Side-chain replacements in an antibody against a streptococcal thioesterase domain protein

The starting design was an antibody Fv that sat across loops and short strand segments of its target, a thioesterase domain-containing protein from Streptococcus.

Target: MTTEVTESALNYYGNAHGGYLFTLCDQMAGIMARSTGVDAVTLQANVNYLKAGHLGDRLTIEGTFLHKGRKAQLIEVTARNQDGLLLTKVSVTMFVTS

Starting design: VH: QVQLTESGPGLVAPSQSLSITCTVSGFSLTTYQLHWVRQPPGKGLEWLVVILGDGKKFYNSALKSRLSISKDNSKSQVFLKMNSLQTDDTAMYYCARERAMEYWGQGTTLTVSS VL: DIELTQSPATLSVTPGDSVSLSCRASQSVGSDLHWYQQKSHESPRLLIKYADELESGIPSRFSGSGSGTDFTLSINSVETEDFGMYFCQQSYGNSFTFGGGTKLEIK

Predicted complex (target, then binder):
């Protein structure tokens, strides 16, 4: 998934808001869980904000399954800018509801 | 292949206006942001202005009253205008791509002389 | 505006020496600090991006370090082609700034 940082995504200091980066990563985890044919909700997430994002950055959001269980899926999601710089890393536990 | 090429008038008189063009190839101006940077002879680099892919603009605060930037995405051109030129505006003018400026043009020389 | 102060202004060395160039920001720029080389009559060339990431095609004798306000460009075993000007540049936010430069010259 790719997206661009717009003005509505900025914090007070003019950088991409942490919540914005987290939302993109959580959305990716949800998309990945549903791609396995299930309904799922986020049970838990751990987020690390490593580097600042900026207005006009082109973000690449990528997810990797660490575990695909019957009731729980563990997904690692990264957000990188156009230069490959790692901005945010999220570990998401999805709870299967279907 | 990414290329940037500046073009301009070379010589202008004081109090006149500068108009210079950066022509790009190998990438889209709707995606990549473009900067203008100048360098007076024997001196350091001075950032002037940036235009983002969506057209939003940010200016060097000391020069913003004299600077204007625009672009034509379909022609792959970015335009810099500077009003009220003085002799200390004599410099090499470069365009450069992105926040970490990985690609630069060869520059175009502006001489402001009476 | 974020000011970048480079030191020393001039550094005279013999080929084979190892050197360090300093860039200090007036306020934190995180890791949004880049290094450029400029040789006589040439455009600047990006060496290091985001404080410590070597740009593709740049020799491994160049390295960068630092975060926040203090940054260093290091050259292990300077070669004759390395002489010239070195500039740091910050990209924190949308007001960009260059340092005044350090001239690396032959002793």

Numbering runs sequentially along each chain. H: and L: mark the antibody's heavy and light chains, and unprefixed residues belong to the target. Every structure and effect described here came from computational prediction, with nothing measured.

The heavy chain met Arg58 through H:Thr31, H:Tyr32 and a salt bridge from H:Glu98. H:Leu52 and H:Phe58 rested against Leu55, H:Arg99 lay against His54, and H:Lys56 paired with Glu7. H:Asp54 sat near Glu4, and H:Glu102 near Asp83. The light chain made hydrogen bonds from L:Ser31 to Lys51, L:Asp32 to His54, L:Tyr92 to Asn15, and L:Tyr50 to Asn81 and Asp83. Each candidate was built on the best design so far, the baseline.

1. Under H:Glu98 to Tyr in CDR-H3 and L:Glu53 to Met in CDR-L2, predicted binding was far better. Giving up the Arg58 salt bridge, the tyrosine lay against Gln82 and Asp83 and hydrogen-bonded to Asp57 and the Gln82 backbone. The methionine settled against Leu85, which the glutamate had only grazed, and the H:Ala100 backbone gained a bond to Asp83. Shedding negative charge near an acidic loop plausibly helped. Both replacements entered the baseline.

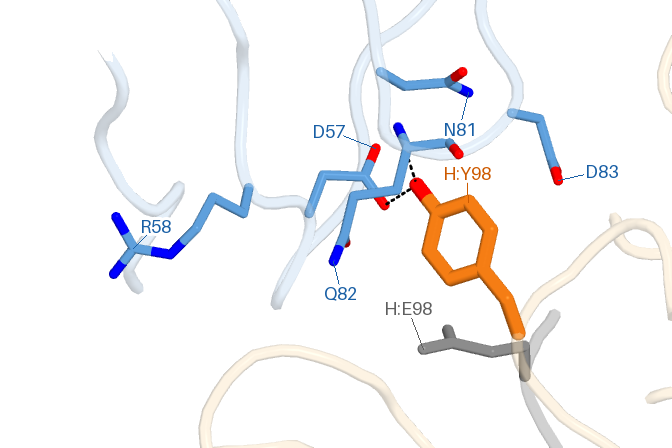
H:Glu98 to Tyr beside Asp57, Arg58, Gln82 and Asp83, with the old side chain gray, the new one orange and target residues blue. These views use one predicted model apiece and draw its polar contacts as dashes; the description keeps to bonds found in a majority of the models.

2. Put simply, H:Arg99 to Tyr in CDR-H3 made the antibody stick far less tightly in the prediction. The arginine had lain against His54, and without it no reliable complex emerged. A long, flexible cation probably suited this pocket near Asp57 and Asp83 better than a rigid ring.

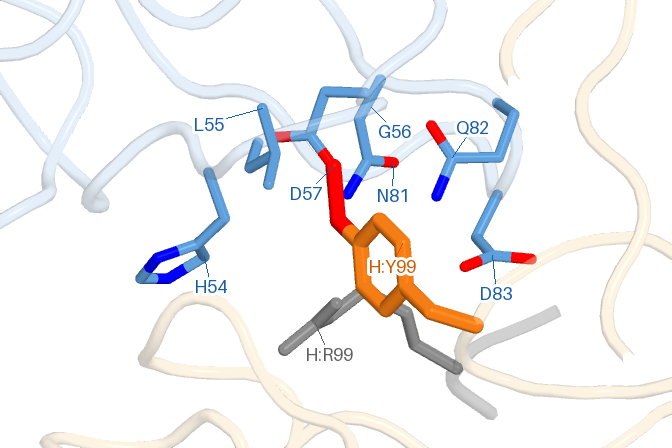
H:Arg99 to Tyr with His54, Asp57 and Asp83.

3. Against the baseline, H:Tyr98 to Arg with L:Tyr50 to Phe in CDR-L2 likely lost heavily on binding. The model could not place the antibody with confidence. The pair removed the ring beside Gln82 and the hydroxyl suited to bonding Asn81 and Asp83, and either loss could have mattered.

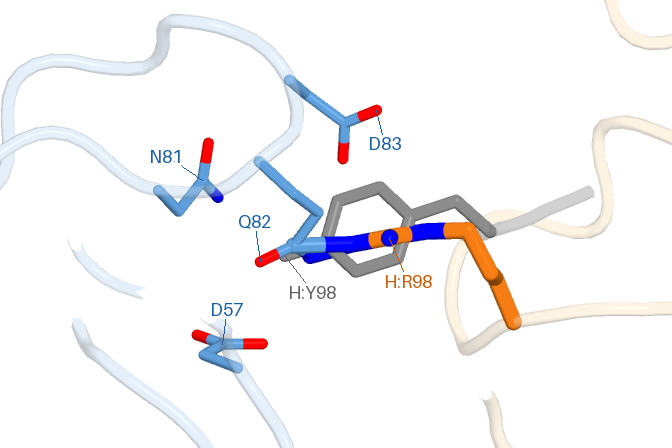
H:Tyr98 to Arg with Asp57, Asn81, Gln82 and Asp83.

4. Under H:Tyr32 to Glu in CDR-H1 and L:Ser31 to Arg in CDR-L1, predicted binding was far worse. The tyrosine had touched Gln82, and the serine had hydrogen-bonded to Lys51. An arginine might have repelled that lysine, but the placement was too uncertain to tell.

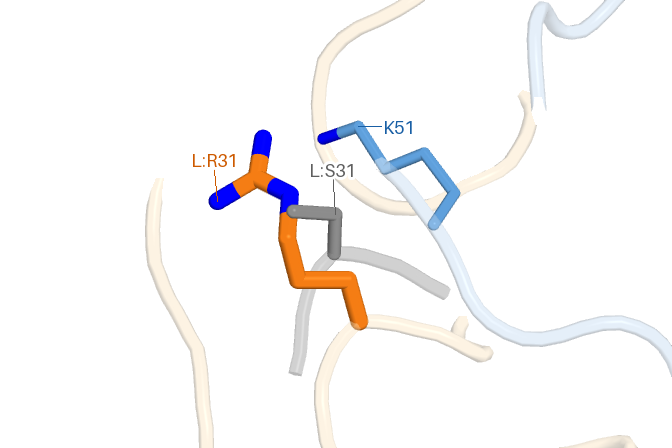
L:Ser31 to Arg beside Lys51.

5. H:Phe58 to Tyr in CDR-H2, with H:Ala100 to Glu in CDR-H3, was predicted to loosen the hold greatly. No dependable arrangement was found. The phenylalanine had only brushed Leu55 in the baseline, whereas the alanine's backbone had bonded to Asp83, so a bulkier, acidic residue there was a plausible liability.

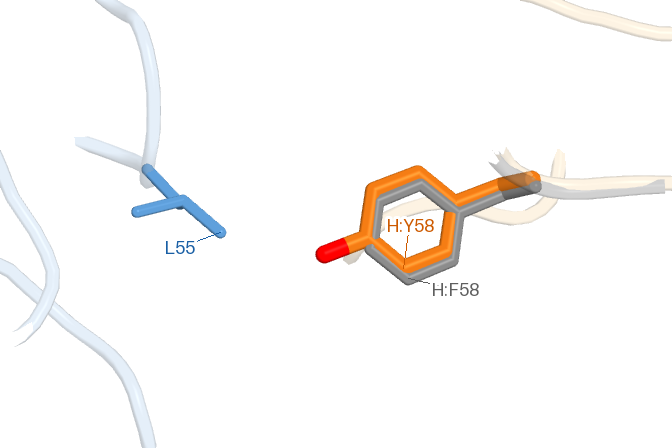
H:Phe58 to Tyr near Leu55, with the candidate laid onto the earlier design's pose.

6. Against the baseline, H:Ala100 to His with L:Asp32 to Glu in CDR-L1 likely lost by a wide margin. The original residues had bonded to Asp83 and His54, respectively. Both replacements were larger and may have crowded those bonds, although no trustworthy structure showed it.

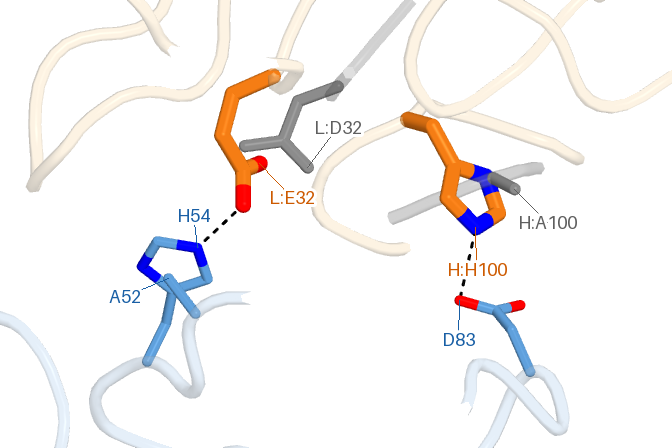
L:Asp32 to Glu and H:Ala100 to His with Ala52, His54 and Asp83.

7. Under H:Thr31 to Glu in CDR-H1 and H:Tyr98 to Glu, computed binding was worse. H:Glu98 recovered its Arg58 salt bridge, and the backbone at H:31 switched its bond from Gln82 to Arg58. The tyrosine's contacts vanished, along with the bond from H:Ala100 to Asp83. Engaging Arg58 seemed a poor trade for the Gln82–Asp83 loop.

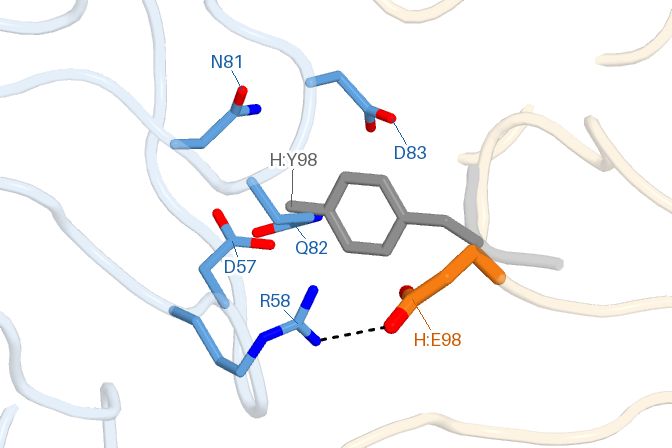
H:Tyr98 to Glu with Asp57, Arg58, Gln82 and Asp83.

8. Put simply, H:Tyr98 to His alone made the modelled grip far weaker. Histidine still touched and hydrogen-bonded to Gln82, but it reached neither Asp57 nor Asp83, and H:Thr31 and H:Ala100 lost their backbone bonds to the target. The longer tyrosine apparently helped seat its neighbours as well.

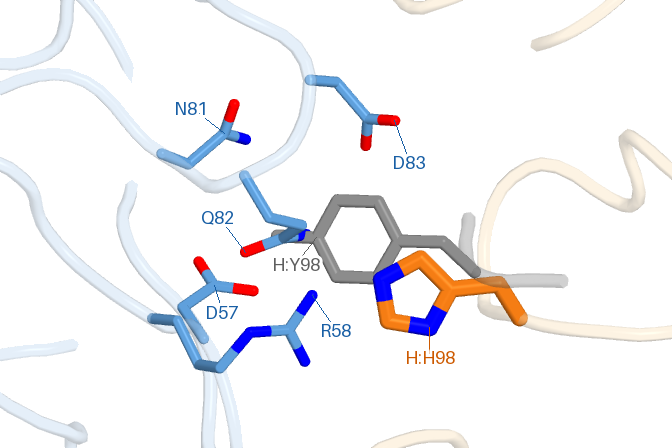
H:Tyr98 to His with Asp57, Arg58, Gln82 and Asp83.

9. Against the baseline, H:Thr31 to Ser with H:Leu52 to Phe in CDR-H2 likely lost heavily on binding. Serine scarcely reached Arg58 and lacked the threonine's backbone bond to Gln82. Phenylalanine met Leu55 as leucine had, while H:Tyr98 traded its Asp57 bond for bonds to Gln82 and the Gly56 backbone. These shifts did not clearly explain so large a drop.

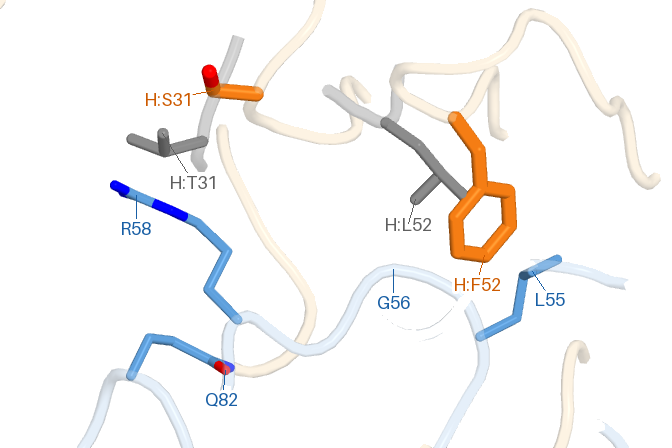
H:Thr31 to Ser and H:Leu52 to Phe with Leu55, Gly56, Arg58 and Gln82.

10. Under H:Ala100 to Thr and L:Asp32 to Gly, predicted binding was far worse, and the antibody had no settled position. Glycine could not supply the aspartate's side-chain bond to His54, and the branched threonine may have fitted poorly beside Asp83. Their effects could not be separated.

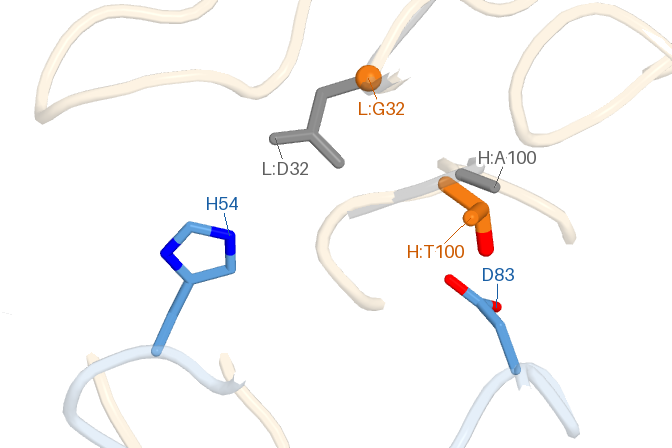
L:Asp32 to Gly and H:Ala100 to Thr near His54 and Asp83, laid onto the earlier design's pose.

11. H:Phe58 to Tyr with L:Met53 to Arg was predicted to make the antibody stick less tightly. The tyrosine leaned more fully on Leu55, and the arginine kept contact with Leu85. However, H:Ala100 and the framework residue L:Lys49 lost their hydrogen bonds to Asp83. A charged group beside the lysine may have suited this spot less than nonpolar methionine.

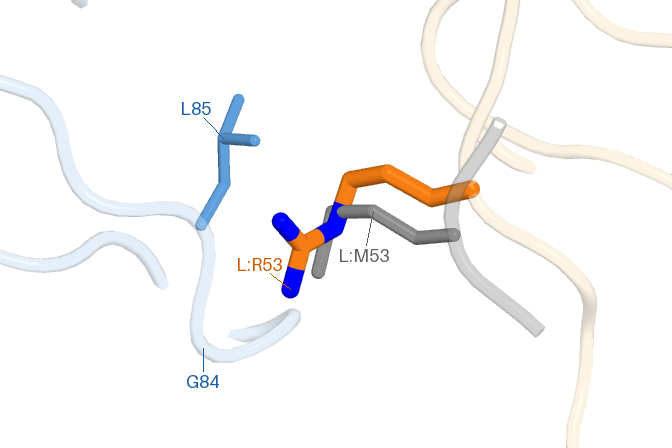
L:Met53 to Arg beside Gly84 and Leu85.

12. Against the baseline, H:Leu52 to Gly with H:Arg99 to Met likely lost by a wide margin. The model gave no credible complex. Glycine removed the side chain that had covered Leu55, while methionine kept much of the length that had reached His54 but none of the charge. That fitted a need for arginine at H:99 without isolating it.

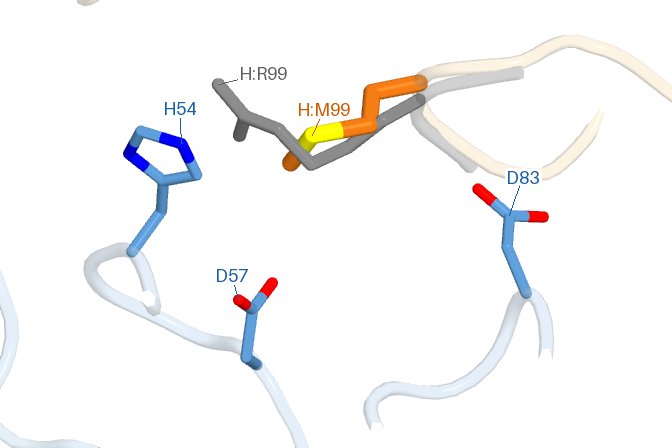
H:Arg99 to Met near His54, Asp57 and Asp83, laid onto the earlier design's pose.

13. Under H:Tyr98 to Glu and L:Met53 to Thr, computed binding was far worse. The glutamate again paired with Arg58 as contacts with Gln82 and Asp83 fell away, and the threonine seemed too short to reach Leu85. Both contacts made by the replacements in the first candidate were thus undone.

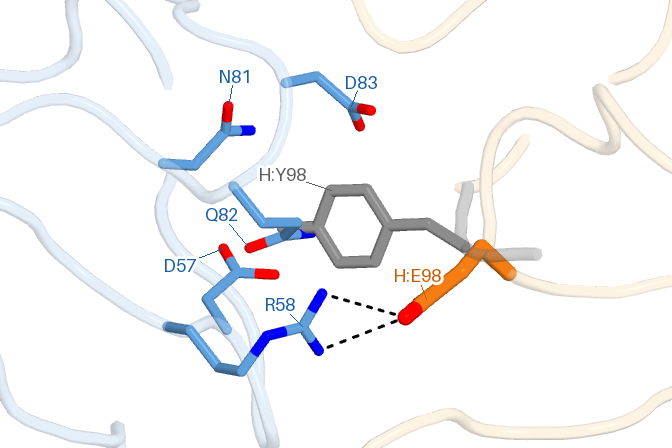
H:Tyr98 to Glu with Asp57, Arg58, Asn81, Gln82 and Asp83.

14. Put simply, H:Thr31 to Asp with H:Glu102 to Asp in CDR-H3 made the predicted hold far weaker. H:Asp31 kept the threonine's contacts with Arg58 and Gln82. H:Asp102 sat close to Asp83, where the baseline's glutamate had made no lasting contact, and H:Ala100 lost its bond there. Repulsion between the acids was a possible cause.

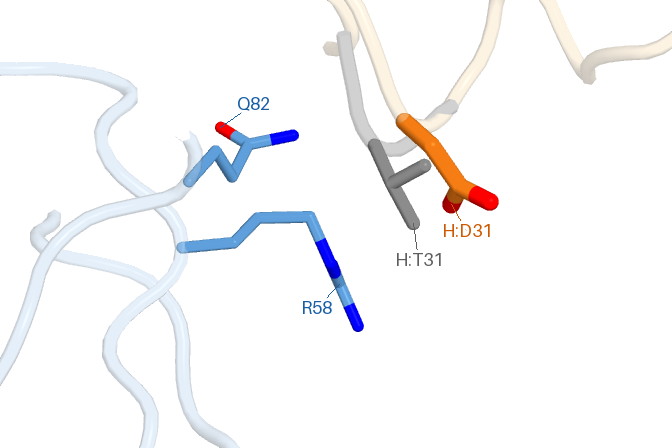
H:Thr31 to Asp with Arg58 and Gln82.

15. Against the baseline, H:Tyr32 to Gln with L:Lys49 to Tyr in the framework likely lost heavily on binding. The antibody's placement became unreliable. H:Tyr32 had touched Gln82, and the lysine had bonded to the Asp83 backbone. Losing a positive charge beside that acidic residue may have contributed.

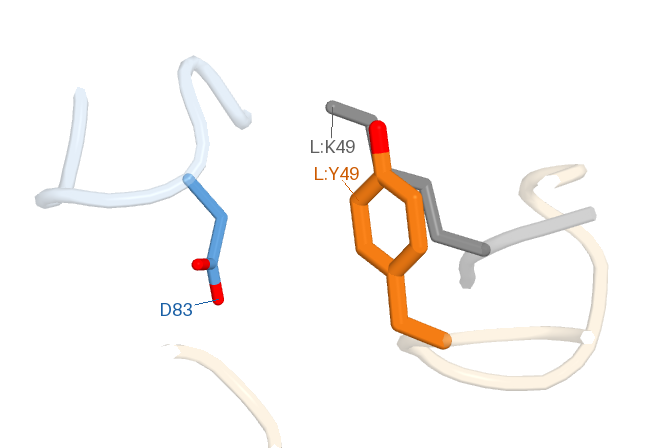
L:Lys49 to Tyr beside Asp83.

16. Under H:Tyr32 to Thr and L:Gly93 to His in CDR-L3, predicted binding was better. Where glycine had hardly reached His54, histidine lay against it and hydrogen-bonded to Asn15 and the Tyr13 backbone. The threonine made no lasting contact, but H:Gln33 now bonded to Gln82 and the Gly56 backbone. These gains apparently outweighed hydrogen bonds lost by H:Tyr98 and H:Thr31. Both replacements joined the baseline.

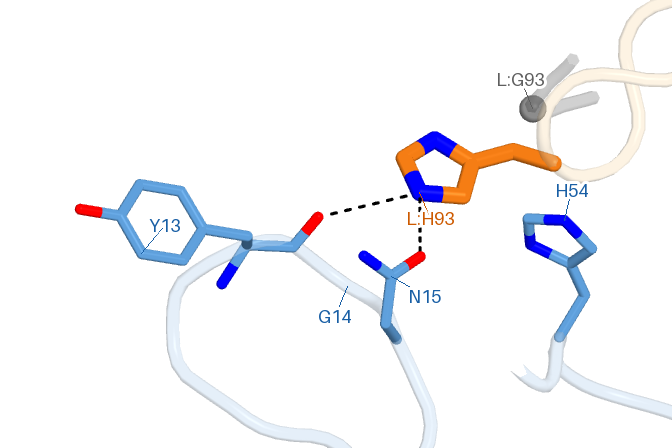
L:Gly93 to His with Tyr13, Gly14, Asn15 and His54.

17. Put simply, H:Asp54 to Phe in CDR-H2 made the antibody stick more tightly in the model. The aspartate had faced the like charge of Glu4, whereas the ring nestled against Glu4, Thr6 and Leu55. The backbones of H:Gly53 and H:Phe54 also bonded to Glu4. Relieved repulsion and added nonpolar contact probably outweighed some loosening by the light chain at Lys51, His54 and Asn15. The replacement was carried forward.

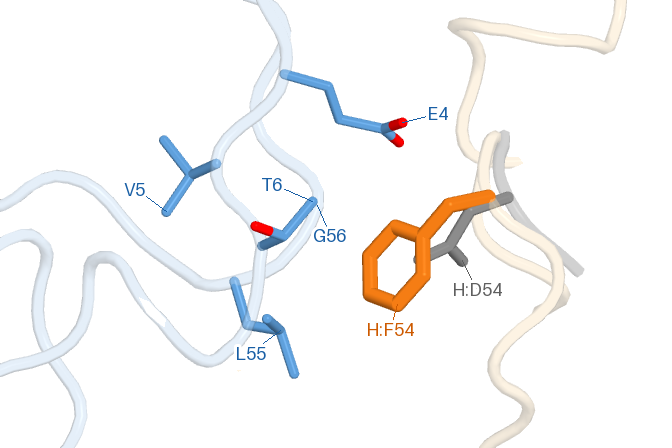
H:Asp54 to Phe with Glu4, Thr6, Leu55 and Gly56.

18. Against the baseline, H:Thr32 to Asp with L:His93 to Gly likely lost heavily on binding. The aspartate gained a salt bridge to Arg58, but glycine gave up the histidine's contacts with Gly14 and His54. H:Gln33 let go of Gln82, and H:Arg99 lost a salt bridge to Asp57. Once more, a pairing with Arg58 did not appear to cover the losses elsewhere.

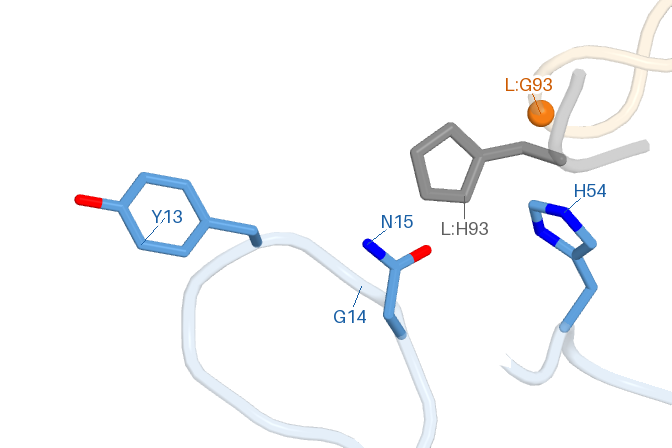
L:His93 to Gly with Tyr13, Gly14, Asn15 and His54.

The best design overall was candidate 17, carrying H:Tyr32 to Thr, H:Asp54 to Phe, H:Glu98 to Tyr, L:Glu53 to Met and L:Gly93 to His. Its interface was modelled with confidence, and its predicted binding was far better than that of the starting design.

Final design: VH: QVQLTESGPGLVAPSQSLSITCTVSGFSLTTTQLHWVRQPPGKGLEWLVVILGFGKKFYNSALKSRLSISKDNSKSQVFLKMNSLQTDDTAMYYCARYRAMEYWGQGTTLTVSS VL: DIELTQSPATLSVTPGDSVSLSCRASQSVGSDLHWYQQKSHESPRLLIKYADMLESGIPSRFSGSGSGTDFTLSINSVETEDFGMYFCQQSYHNSFTFGGGTKLEIK

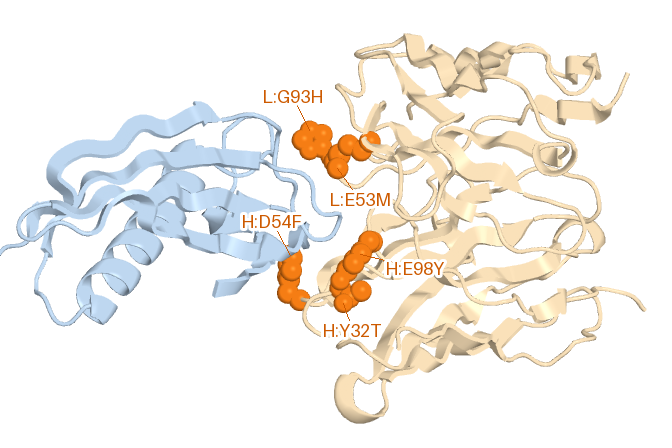
The whole final complex, with the target pale blue, the antibody pale orange and the side chains changed from the start as orange spheres.

So what did this target want from a binder? The predictions favored a close hold on the loop from Asn81 to Leu85, with tyrosine at H:98 and glutamine at H:33 against Gln82, and methionine at L:53 against Leu85. Asp83 was held by L:Tyr50, L:Lys49 and the backbone of the small H:Ala100.

Along His54 to Asp57, they favored arginine at H:99, with L:Asp32 and L:His93 meeting His54. Leu55 took nonpolar company from H:Leu52, H:Phe58 and a phenylalanine at H:54, while H:Lys56 paired with Glu7. Single replacements supported H:Tyr98, H:Arg99 and H:Phe54 most directly; the other preferences rested on paired changes or on contacts alone.

The predictions argued against acids near Glu4 or Asp83, against larger side chains at H:100, and against pursuing a salt bridge with Arg58 at the expense of Gln82 and Asp83.